Q: What is the target, and where does the binder sit?

A: It is a Glomeromycetes protein containing the C-terminal oligomerization domain of the co-chaperone HscB. The site is a mostly helical surface, with hydrophobic side chains beside a run of acidic ones. The structures and binding outcomes described here all come from prediction rather than measurement.

Q: The target sequence is: MPKVHRHCWKCSSEIDYLSIHCNRKDCGVIQSVFPNDVTYFEILGAGNKINGQLQPTYDIDPGQLRRNFLLLQQRVHPDSYSTKEDRQEYNYASQQSSLINKAYQVLRDPLSRAKYMLQLNNISISESESLQDQELLMEILDVREQLEEATNENNVKAIKNESEDKINNIIVELSQAFNSNDFYMAKELTVKLQYWYNIRNATIDWQPGKRVEIFH

The starting design, a 93-residue minibinder, is: DFKRLDDDLDRAFDDADDNRFDGNLNKFLDALDKIFREFREELRAIIREGKEQARQGGDADEARRRLAERMADLRALYRGRFRQAIQQFAQRR

Folding the sequences together gives this model.
């Protein structure tokens, strides 16, 4: 995307569109949240640099993402601004911290990352598209029935392992689809991924006559 | 107040994400979870009834066969409900 300059809310000097603090040495105040066209990839410095520009990518180094997240939070956490006389910096720090947290939560998870990347490309799912794969739907039904009929933890663990294998395979295919810009294949794979996430979540919640619902 | 602000912002971001991509799929998955919760409750009831009938005496092999038949019938009923949910959710001609 083309770079758009912003202006510091306090001193009106020009700042880079990704700056969190004013560049001027005698100002340095924290800025409001980024414009809506700034991606979570840009916020967290995640992605592939191609011709000097950061491009979204499905293949993210989890360690680097976490390090970038923690460094950004250290700079903006509201506790660092709780004693400021100007409450505006505290408010912006809170908003920046929440946005950075949301960006991290979306990018760290393969399902939400895939959904976000489709969203960036204006791809959505219609009702008919989510139900096109009747063979998948029957497979999901069979696995959910097996789970509800399970009598011991070994049966549930086998179903959990199957769901995890399906999830891992779909993640590899999503990587290939996004790398080749095949967004419609990526859409189909994301629907499959969401179904298998549903199965895995059900295995986590399973307990025979002990705990039917998650305690929260 | 810090915690309350974070909760409000998280709620706003979550609502926006849900509306953009997968609102209809989430509704279908919620319907599936309800169907399977009902299946689980009825399955457990059938198993309890079968165990009680076995305790009351008689042919234990027949009691097990009757339990298996009731479980198969319940499974067929809920497969029908699953197909009905697919039709209702898709509503496409």
């Amino acid at each position: 995307m083309p770079k758009v300059h912003r202006h510091c809310w306090k001193c009106s000097s020009e700042i880079d569109y990704l700056s969190i603090h004013c560049n001027r040495k005698d100002c340095g105040v924290i800025q409001s949240v980024f414009p809506n066209d700034v991606t979570y990839f840009e916020i967290l410095g995640a992605g592939n640099k191609i011709n000097g520009q950061l491009q979204p990518t499905y293949d993210i180094d989890p360690g680097q993402l976490r390090r970038n997240f923690l460094l950004l939070q250290q700079r903006v956490h509201p506790d660092s601004y709780s004693t400021k006389e100007d409450r505006q910096e505290y408010n912006y720090a809170s908003q920046q911290s929440s946005l950075i947290n949301k960006a991290y939560q979306v990018l760290r998870d393969p399902l939400s990352r895939a959904k976000y990347m489709l969203q960036l490309n204006n791809i959505s799912i219609s009702e008919s598209e989510s139900l096109q794969d009747q063979e998948l739907l029957m497979e999901i039904l069979d696995v959910r029935e097996q789970l509800e009929e399970a009598t011991n933890e070994n049966n549930v663990k086998a179903i959990k392992n199957e769901s995890e294998d399906k999830i891992n395979n779909i993640i590899v295919e999503l990587s290939q689809a996004f790398n080749s810009n095949d967004f419609y294949m990526a859409k189909e794979l994301t629907v499959k991924l969401q179904y298998w996430y549903n199965i895995r979540n059900a295995t986590i919640d399973w307990q025979p006559g002990k705990r039917v619902e998650i305690f929260h | 107040d810090f915690k309350r602000l974070d909760d409000d912002l998280d709620r706003a971001f979550d609502d926006a994400d849900d509306n953009r991509f997968d609102g209809n799929l989430n509704k279908f998955l919620d319907a599936l979870d309800k169907i399977f919760r009902e299946f689980r409750e009825e399955l457990r009831a059938i198993i309890r009834e079968g165990k009680e009938q076995a305790r009351q005496g008689g042919d234990a092999d027949e009691a097990r066969r009757r339990l298996a038949e009731r479980m198969a019938d319940l499974r067929a009923l809920y497969r029908g409900r699953f197909r009905q949910a697919i039709q209702q959710f898709a509503q496409r001609r």

Should I worry that the binder replacements Leu9Phe and Arg75Glu might wreck binding?

A: Yes, binding is predicted to worsen greatly, with no reliable pose. Leu9, in the binder's first helix, has no steady target contact, while Arg75, in the third, forms a salt bridge with target Glu149. Putting an acid opposite an acid is the likelier problem, though neither replacement is tested alone.

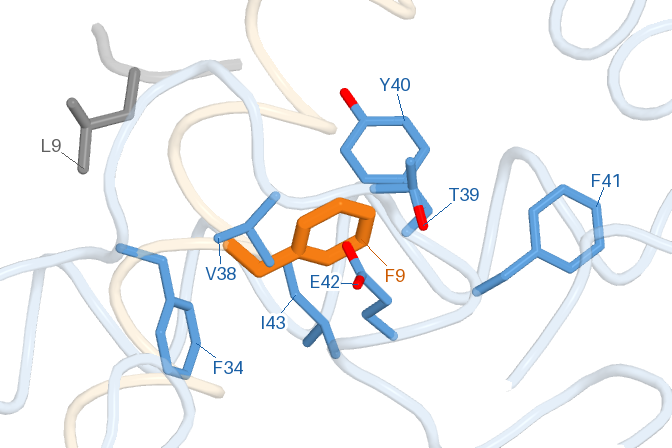
Leu9Phe is overlaid on the earlier pose near target Phe34, Tyr40 and Phe41, with the old side chain gray, the new one orange and the target blue. These views use one predicted model apiece and draw its polar contacts as dashes; the text follows the consensus of the predictions, so the two can differ.

Q: Are Leu29Met and Arg79Asn tolerated without loss of affinity?

A: No, predicted affinity falls sharply, and the complex becomes uncertain. Leu29, in the second helix, rests against target Gln194, Tyr195 and Asn198. Arg79, in the third, lies on target Leu141 and pairs with Asp142 and Glu145. Asparagine lacks that reach and charge, and methionine may fit less snugly than leucine, so either could contribute.

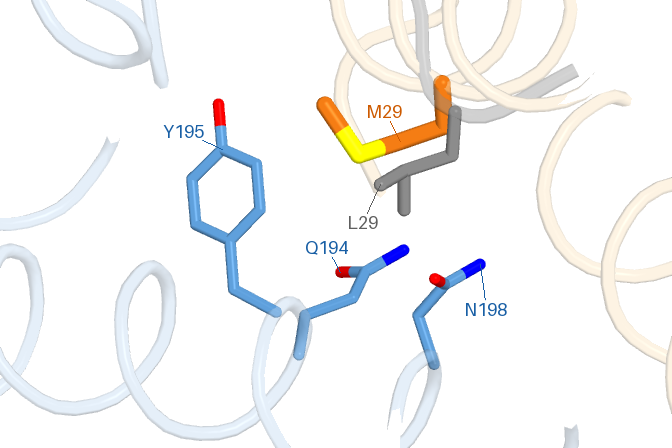
Leu29Met is overlaid on the earlier pose beside target Gln194, Tyr195 and Asn198.

Q: Is complex formation favoured or disfavoured by Asp14Leu with Ile86Asp?

A: Strongly disfavoured in the prediction, which finds no dependable placement. Asp14, in the first helix, makes no lasting contact, but Ile86, in the third, covers target Leu137. A charge against that hydrophobic side chain is a plausible cause.

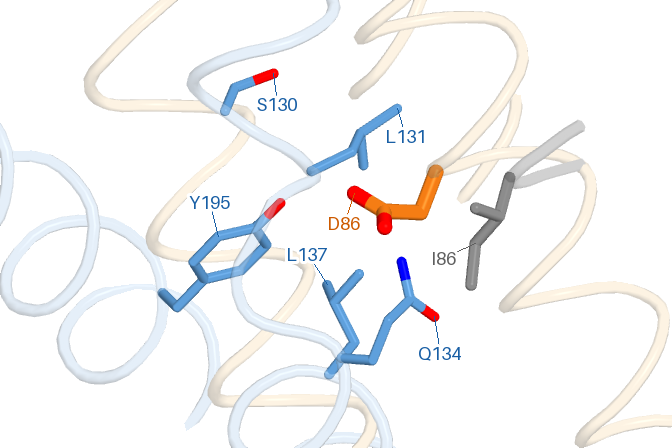
Ile86Asp is overlaid on the earlier pose near target Leu131 and Leu137.

Q: What's the likely effect of Phe39Met?

A: Likely a large loss in binding, with no convincing modelled complex. Phe39, in the second helix, lies against target Glu148 and Glu149. This replacement comes alone, suggesting that the broad, rigid ring supplies a fit that flexible methionine cannot, even against acidic residues.

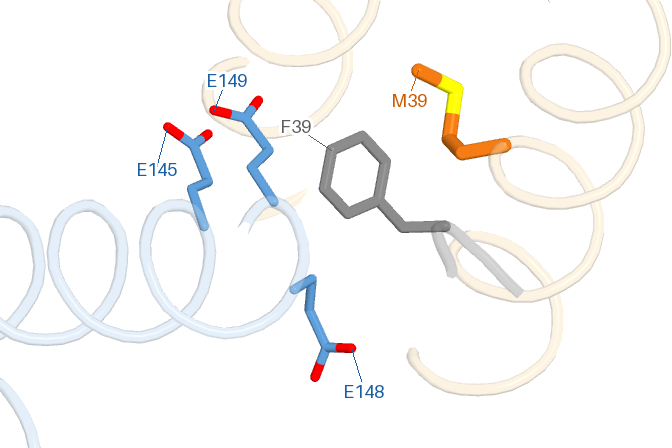
Phe39Met is overlaid on the earlier pose beside target Glu145, Glu148 and Glu149.

Q: Would the Arg20Ser and Phe89His variant hurt the binder's grip?

A: No, predicted binding holds about steady. The loop residue Arg20 touches target Gln119, a contact that serine gives up. Phe89, late in the third helix, only grazes target Glu127 and Leu131, and histidine settles against Glu127. Both positions seem peripheral, and the starting design remains the best design so far.

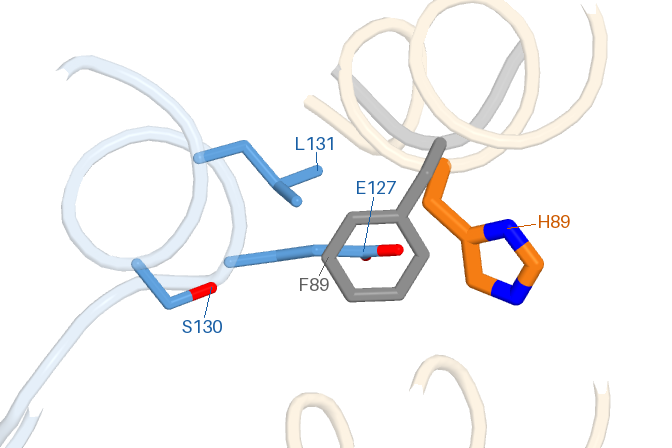
Phe89His is shown with target Glu127, Ser130 and Leu131.

Q: Characterise the effect of Phe28Tyr with Asp33Glu.

A: Very unfavourable: predicted binding suffers, and no pose is trustworthy. Both sit in the second helix. Phe28 nestles against target Leu131 and Tyr195, where an added hydroxyl may be hard to accommodate. Asp33 forms a salt bridge with target Arg144 and a hydrogen bond with Asn198, and a longer acid could misalign both.

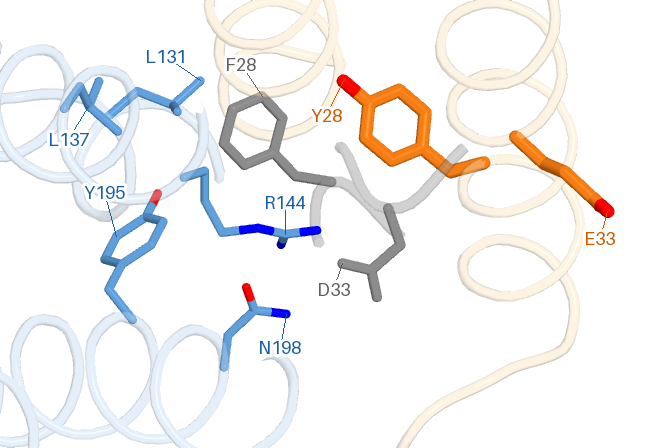
Asp33Glu and Phe28Tyr are overlaid on the earlier pose near target Leu131, Arg144, Tyr195 and Asn198.

Q: Is there reason to fear for binding if Asp33Glu comes with Phe89Asn?

A: Yes, it is predicted to be far weaker, again without a reliable pose. Phe89 hardly meets the target and can give way to histidine, so suspicion falls on the replacement these two variants share. Reaching target Arg144 and Asn198 may depend on aspartate's length as well as its charge, though Asp33Glu is never isolated.

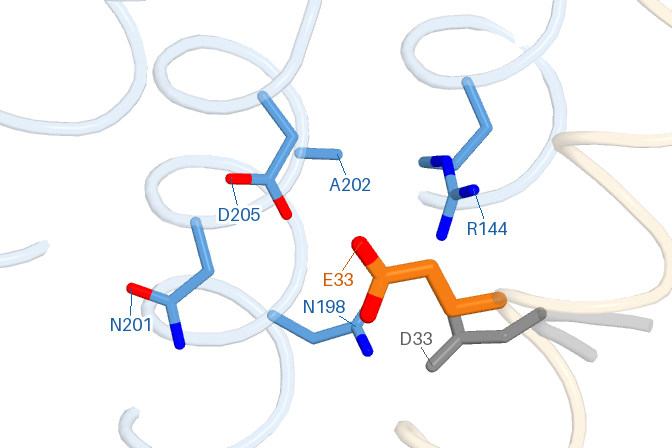
Asp33Glu is overlaid on the earlier pose near target Arg144 and Asn198.

Q: Does affinity survive Arg40Asn with Arg79Met?

A: No, much of the predicted affinity is lost, along with any clear placement. Arg40, in the second helix, pairs with target Glu148, and Arg79 with target Asp142 and Glu145. Methionine might still cover target Leu141, but neither new residue offers these acids a positive charge.

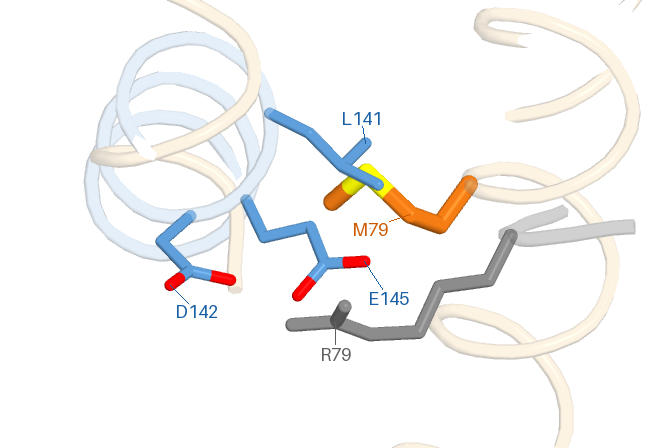
Arg79Met is overlaid on the earlier pose beside target Leu141, Asp142 and Glu145.

Q: Does Arg44Ile favour or disfavour the complex?

A: It is predicted to favour it, and this variant becomes the best design so far. Arg44, in the second helix, hydrogen-bonds to the backbone of target Gln207, whereas isoleucine merely brushes target Lys210, Arg211 and Val212. Removing a positive charge near that basic stretch may help, although the contacts do not clearly explain the gain. Elsewhere, binder Leu9 now meets target Phe69.

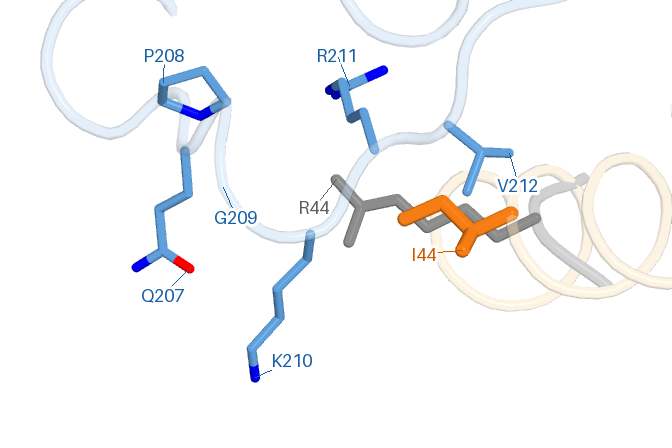
Arg44Ile is shown beside the target stretch from Gln207 to Val212.

Q: What is likely to follow from adding Asn26Asp and Ala90Gln?

A: A large predicted loss, leaving the pose unresolved. Asn26, early in the second helix, hydrogen-bonds to target Gln194, and aspartate cannot donate such a bond. Ala90, in the third helix, just reaches target Leu131, where glutamine might be too bulky. The two effects cannot be separated.

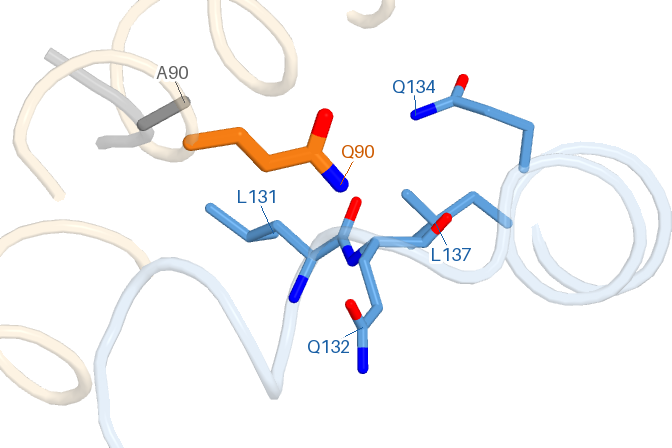
Ala90Gln is overlaid on the earlier pose near target Leu131, Gln132 and Gln134.

Q: Would Phe28Met with Arg83Lys loosen the binder's hold?

A: Yes, they are expected to weaken it greatly. Methionine still meets target Leu131 and Tyr195, and neither arginine nor lysine at 83, in the third helix, makes a steady contact. The pose shifts, however. Binder Arg4, Leu5 and Leu9 lose target Asp79, Gln73 and Phe69, while binder Asp10 gains a salt bridge to target Lys102 and binder Ile86 reaches target Leu131. Phenylalanine's shape may matter, but these contacts do not settle the cause.

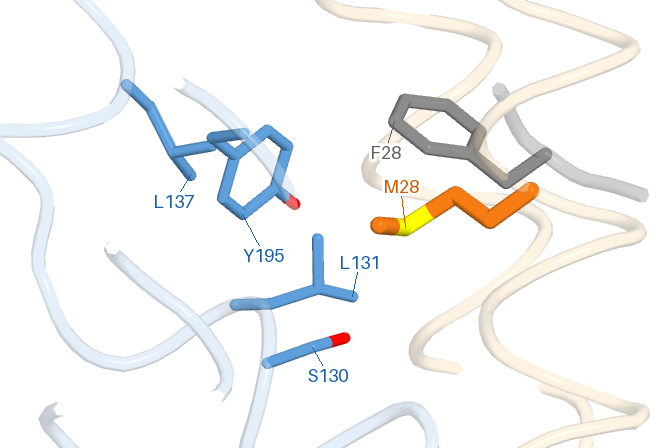
Phe28Met is shown with target Leu131, Leu137 and Tyr195.

Q: How would you characterise Leu9Val with Phe36Leu?

A: Unfavourable: predicted binding suffers. Leu9 now lies against target Phe69, Asn101 and Tyr104, and valine keeps none of these contacts. Phe36, in the second helix, spans target Leu141, Arg144, Glu145 and Glu148, while leucine reaches only Arg144 and Glu148. Both smaller side chains cover less, which may explain the decline. Binder Arg4 also loses target Asp79, and binder Arg75 its packing against target Glu145.

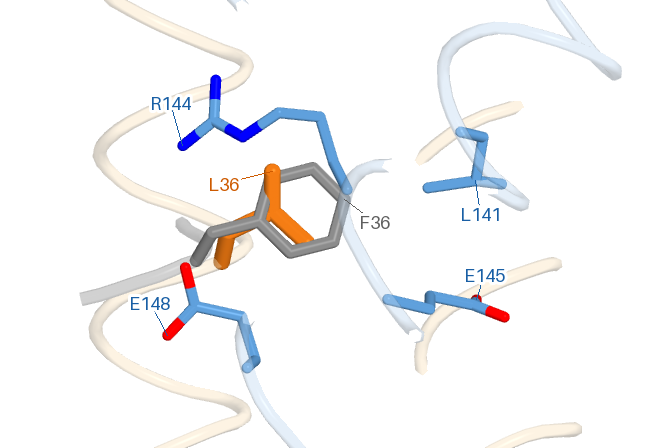
Phe36Leu is shown with target Leu141, Arg144, Glu145 and Glu148.

Q: Should I worry about Arg4Ile with Phe36Leu?

A: Yes, the predicted loss is large, and no credible pose remains. Isoleucine cannot make the salt bridge from Arg4, in the first helix, to target Asp79. Both variants carrying Phe36Leu fare worse, consistent with a need for the larger ring, though each also removes a first-helix contact.

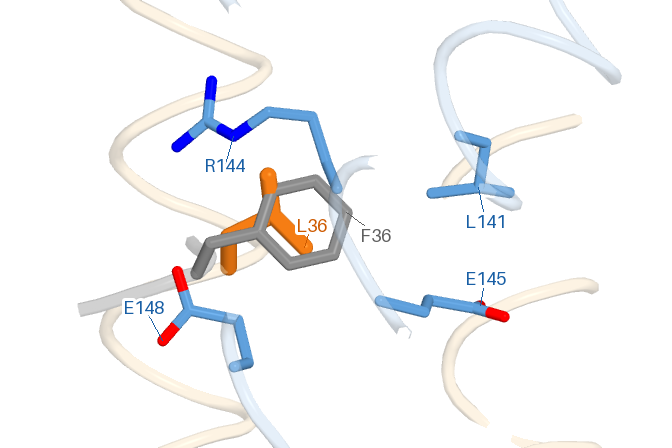
Phe36Leu is drawn among target Leu141, Arg144, Glu145 and Glu148.

Q: Are Asn24Phe and Arg83Phe tolerated?

A: Yes, and predicted affinity even improves, so both join Ile44 in the best design so far. At the start of the second helix, Asn24 trades its hydrogen bond to target Glu127 for a ring lying across Glu127, Ser130 and Leu131. Phe83 covers target Met138 and Leu141, where arginine has no steady partner. Burying more hydrophobic surface plausibly helps, though neither replacement can claim the credit alone. The pose shifts too: binder Phe13 meets target Lys102, while binder Arg4, Leu5 and Leu9 lose their partners.

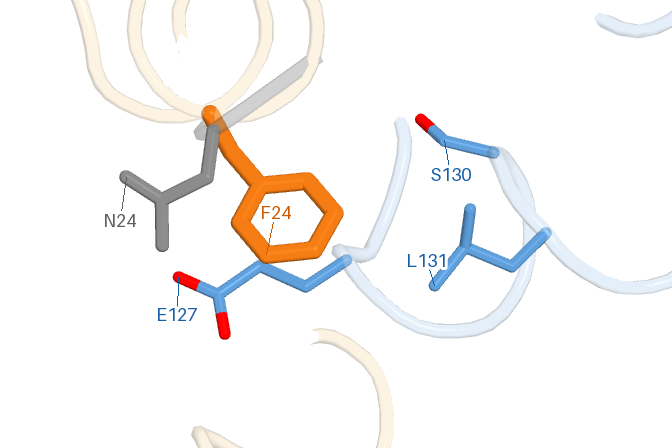
Asn24Phe is shown with target Glu127, Ser130 and Leu131.

Q: Is complex formation helped or hindered by Arg48Asp with Arg75Asn?

A: Badly hindered in the prediction, which yields no secure pose. Arg48, in the second helix, sits near the like charge of target Lys210, so an acid there looks reasonable. But Arg75 lies on target Glu145 and pairs with Glu149, and asparagine cannot form that salt bridge. As with Arg75Glu, losing the positive charge is the likelier explanation.

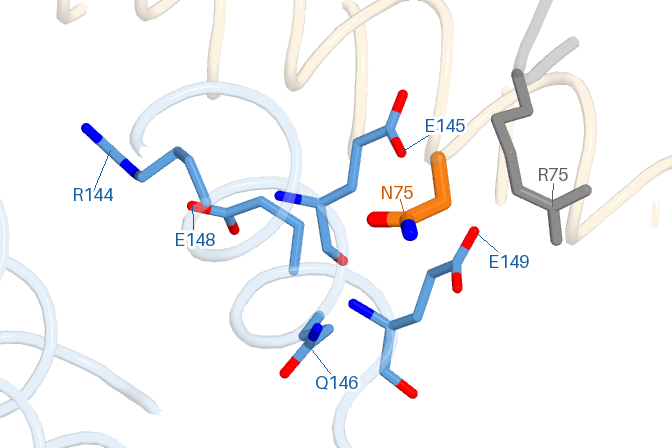
Arg75Asn is overlaid on the earlier pose near target Glu145, Glu148 and Glu149.

Q: What's the likely effect of Leu32Ile with Ile47Arg?

A: Likely a gain in binding, and both are carried forward. Neither original second-helix residue has a steady target contact. Ile32 skims target Arg144, while Arg47 hydrogen-bonds to the backbone of target Glu149, adding positive charge beside the acidic run. Arg47 looks the more probable contributor, but it is not isolated, and the pose shifts, taking binder Phe13 off target Lys102.

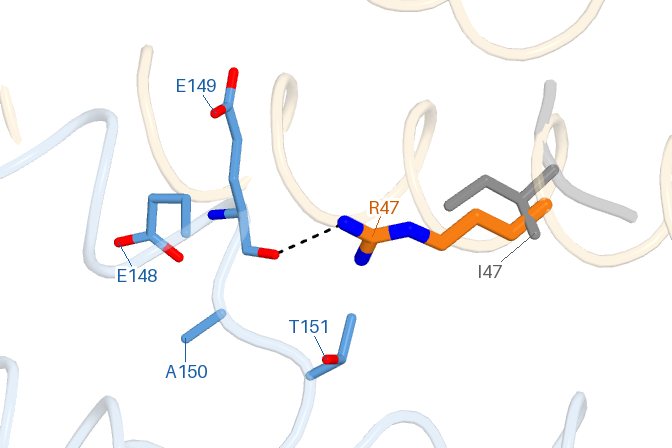
Ile47Arg is shown with target Glu148, Glu149, Ala150 and Thr151.

Q: Would Phe21Pro with Glu38Asn hurt the grip?

A: No, binding should hold roughly steady in the model, and neither is kept. The loop residue Phe21 has only a glancing contact with target Ile125, which proline loses. Position 38, in the second helix, has no steady partner either way. Binder Asp22 also loses its salt bridge to target Lys115, suggesting that this loop contributes little.

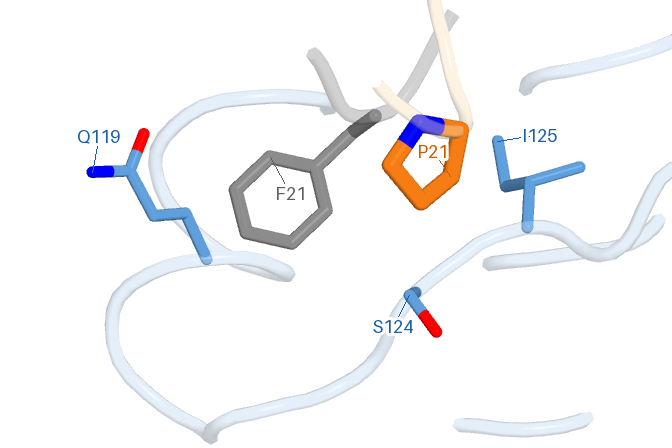
Phe21Pro is shown near target Gln119, Ser124 and Ile125.

Q: Which design is best overall?

A: The one carrying Asn24Phe, Leu32Ile, Arg44Ile, Ile47Arg and Arg83Phe. It is predicted to bind far better than the start, with a confidently modelled interface.

Its sequence is: DFKRLDDDLDRAFDDADDNRFDGFLNKFLDAIDKIFREFREELIAIRREGKEQARQGGDADEARRRLAERMADLRALYRGRFFQAIQQFAQRR

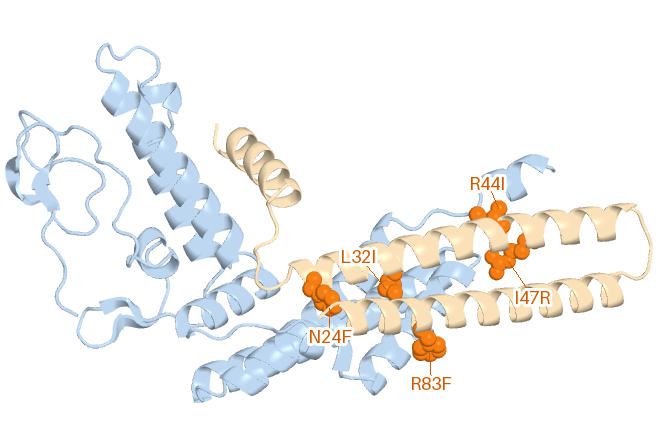
The final complex has the target in pale blue and the binder in pale orange, with side chains that differ from the start as orange spheres.

Q: What does this target want from a binder?

A: The predictions favour an interface carried by the binder's second and third helices. Binder Phe24, Leu25, Phe28 and Leu29 provide hydrophobic cover around target Leu131 and Tyr195. Binder Phe36, Phe82, Phe83 and Ile86 do the same across target Leu137, Met138 and Leu141, and binder Phe39 lays a ring against the target's glutamates.

Arginines at binder positions 40, 47, 75 and 79 suit the acidic stretch from target Asp142 to Glu149. Short polar side chains suit two other spots: binder Asn26 at target Gln194, and binder Asp33 at target Arg144 and Asn198. Near the target's basic tail, isoleucine is favoured over arginine at 44.

The predictions argue against removing the arginines facing the acids, replacing the central phenylalanines, lengthening Asp33 or putting a charge at 86, though most of that evidence comes from paired replacements. Binder positions 20, 21, 38 and 89 appear more forgiving.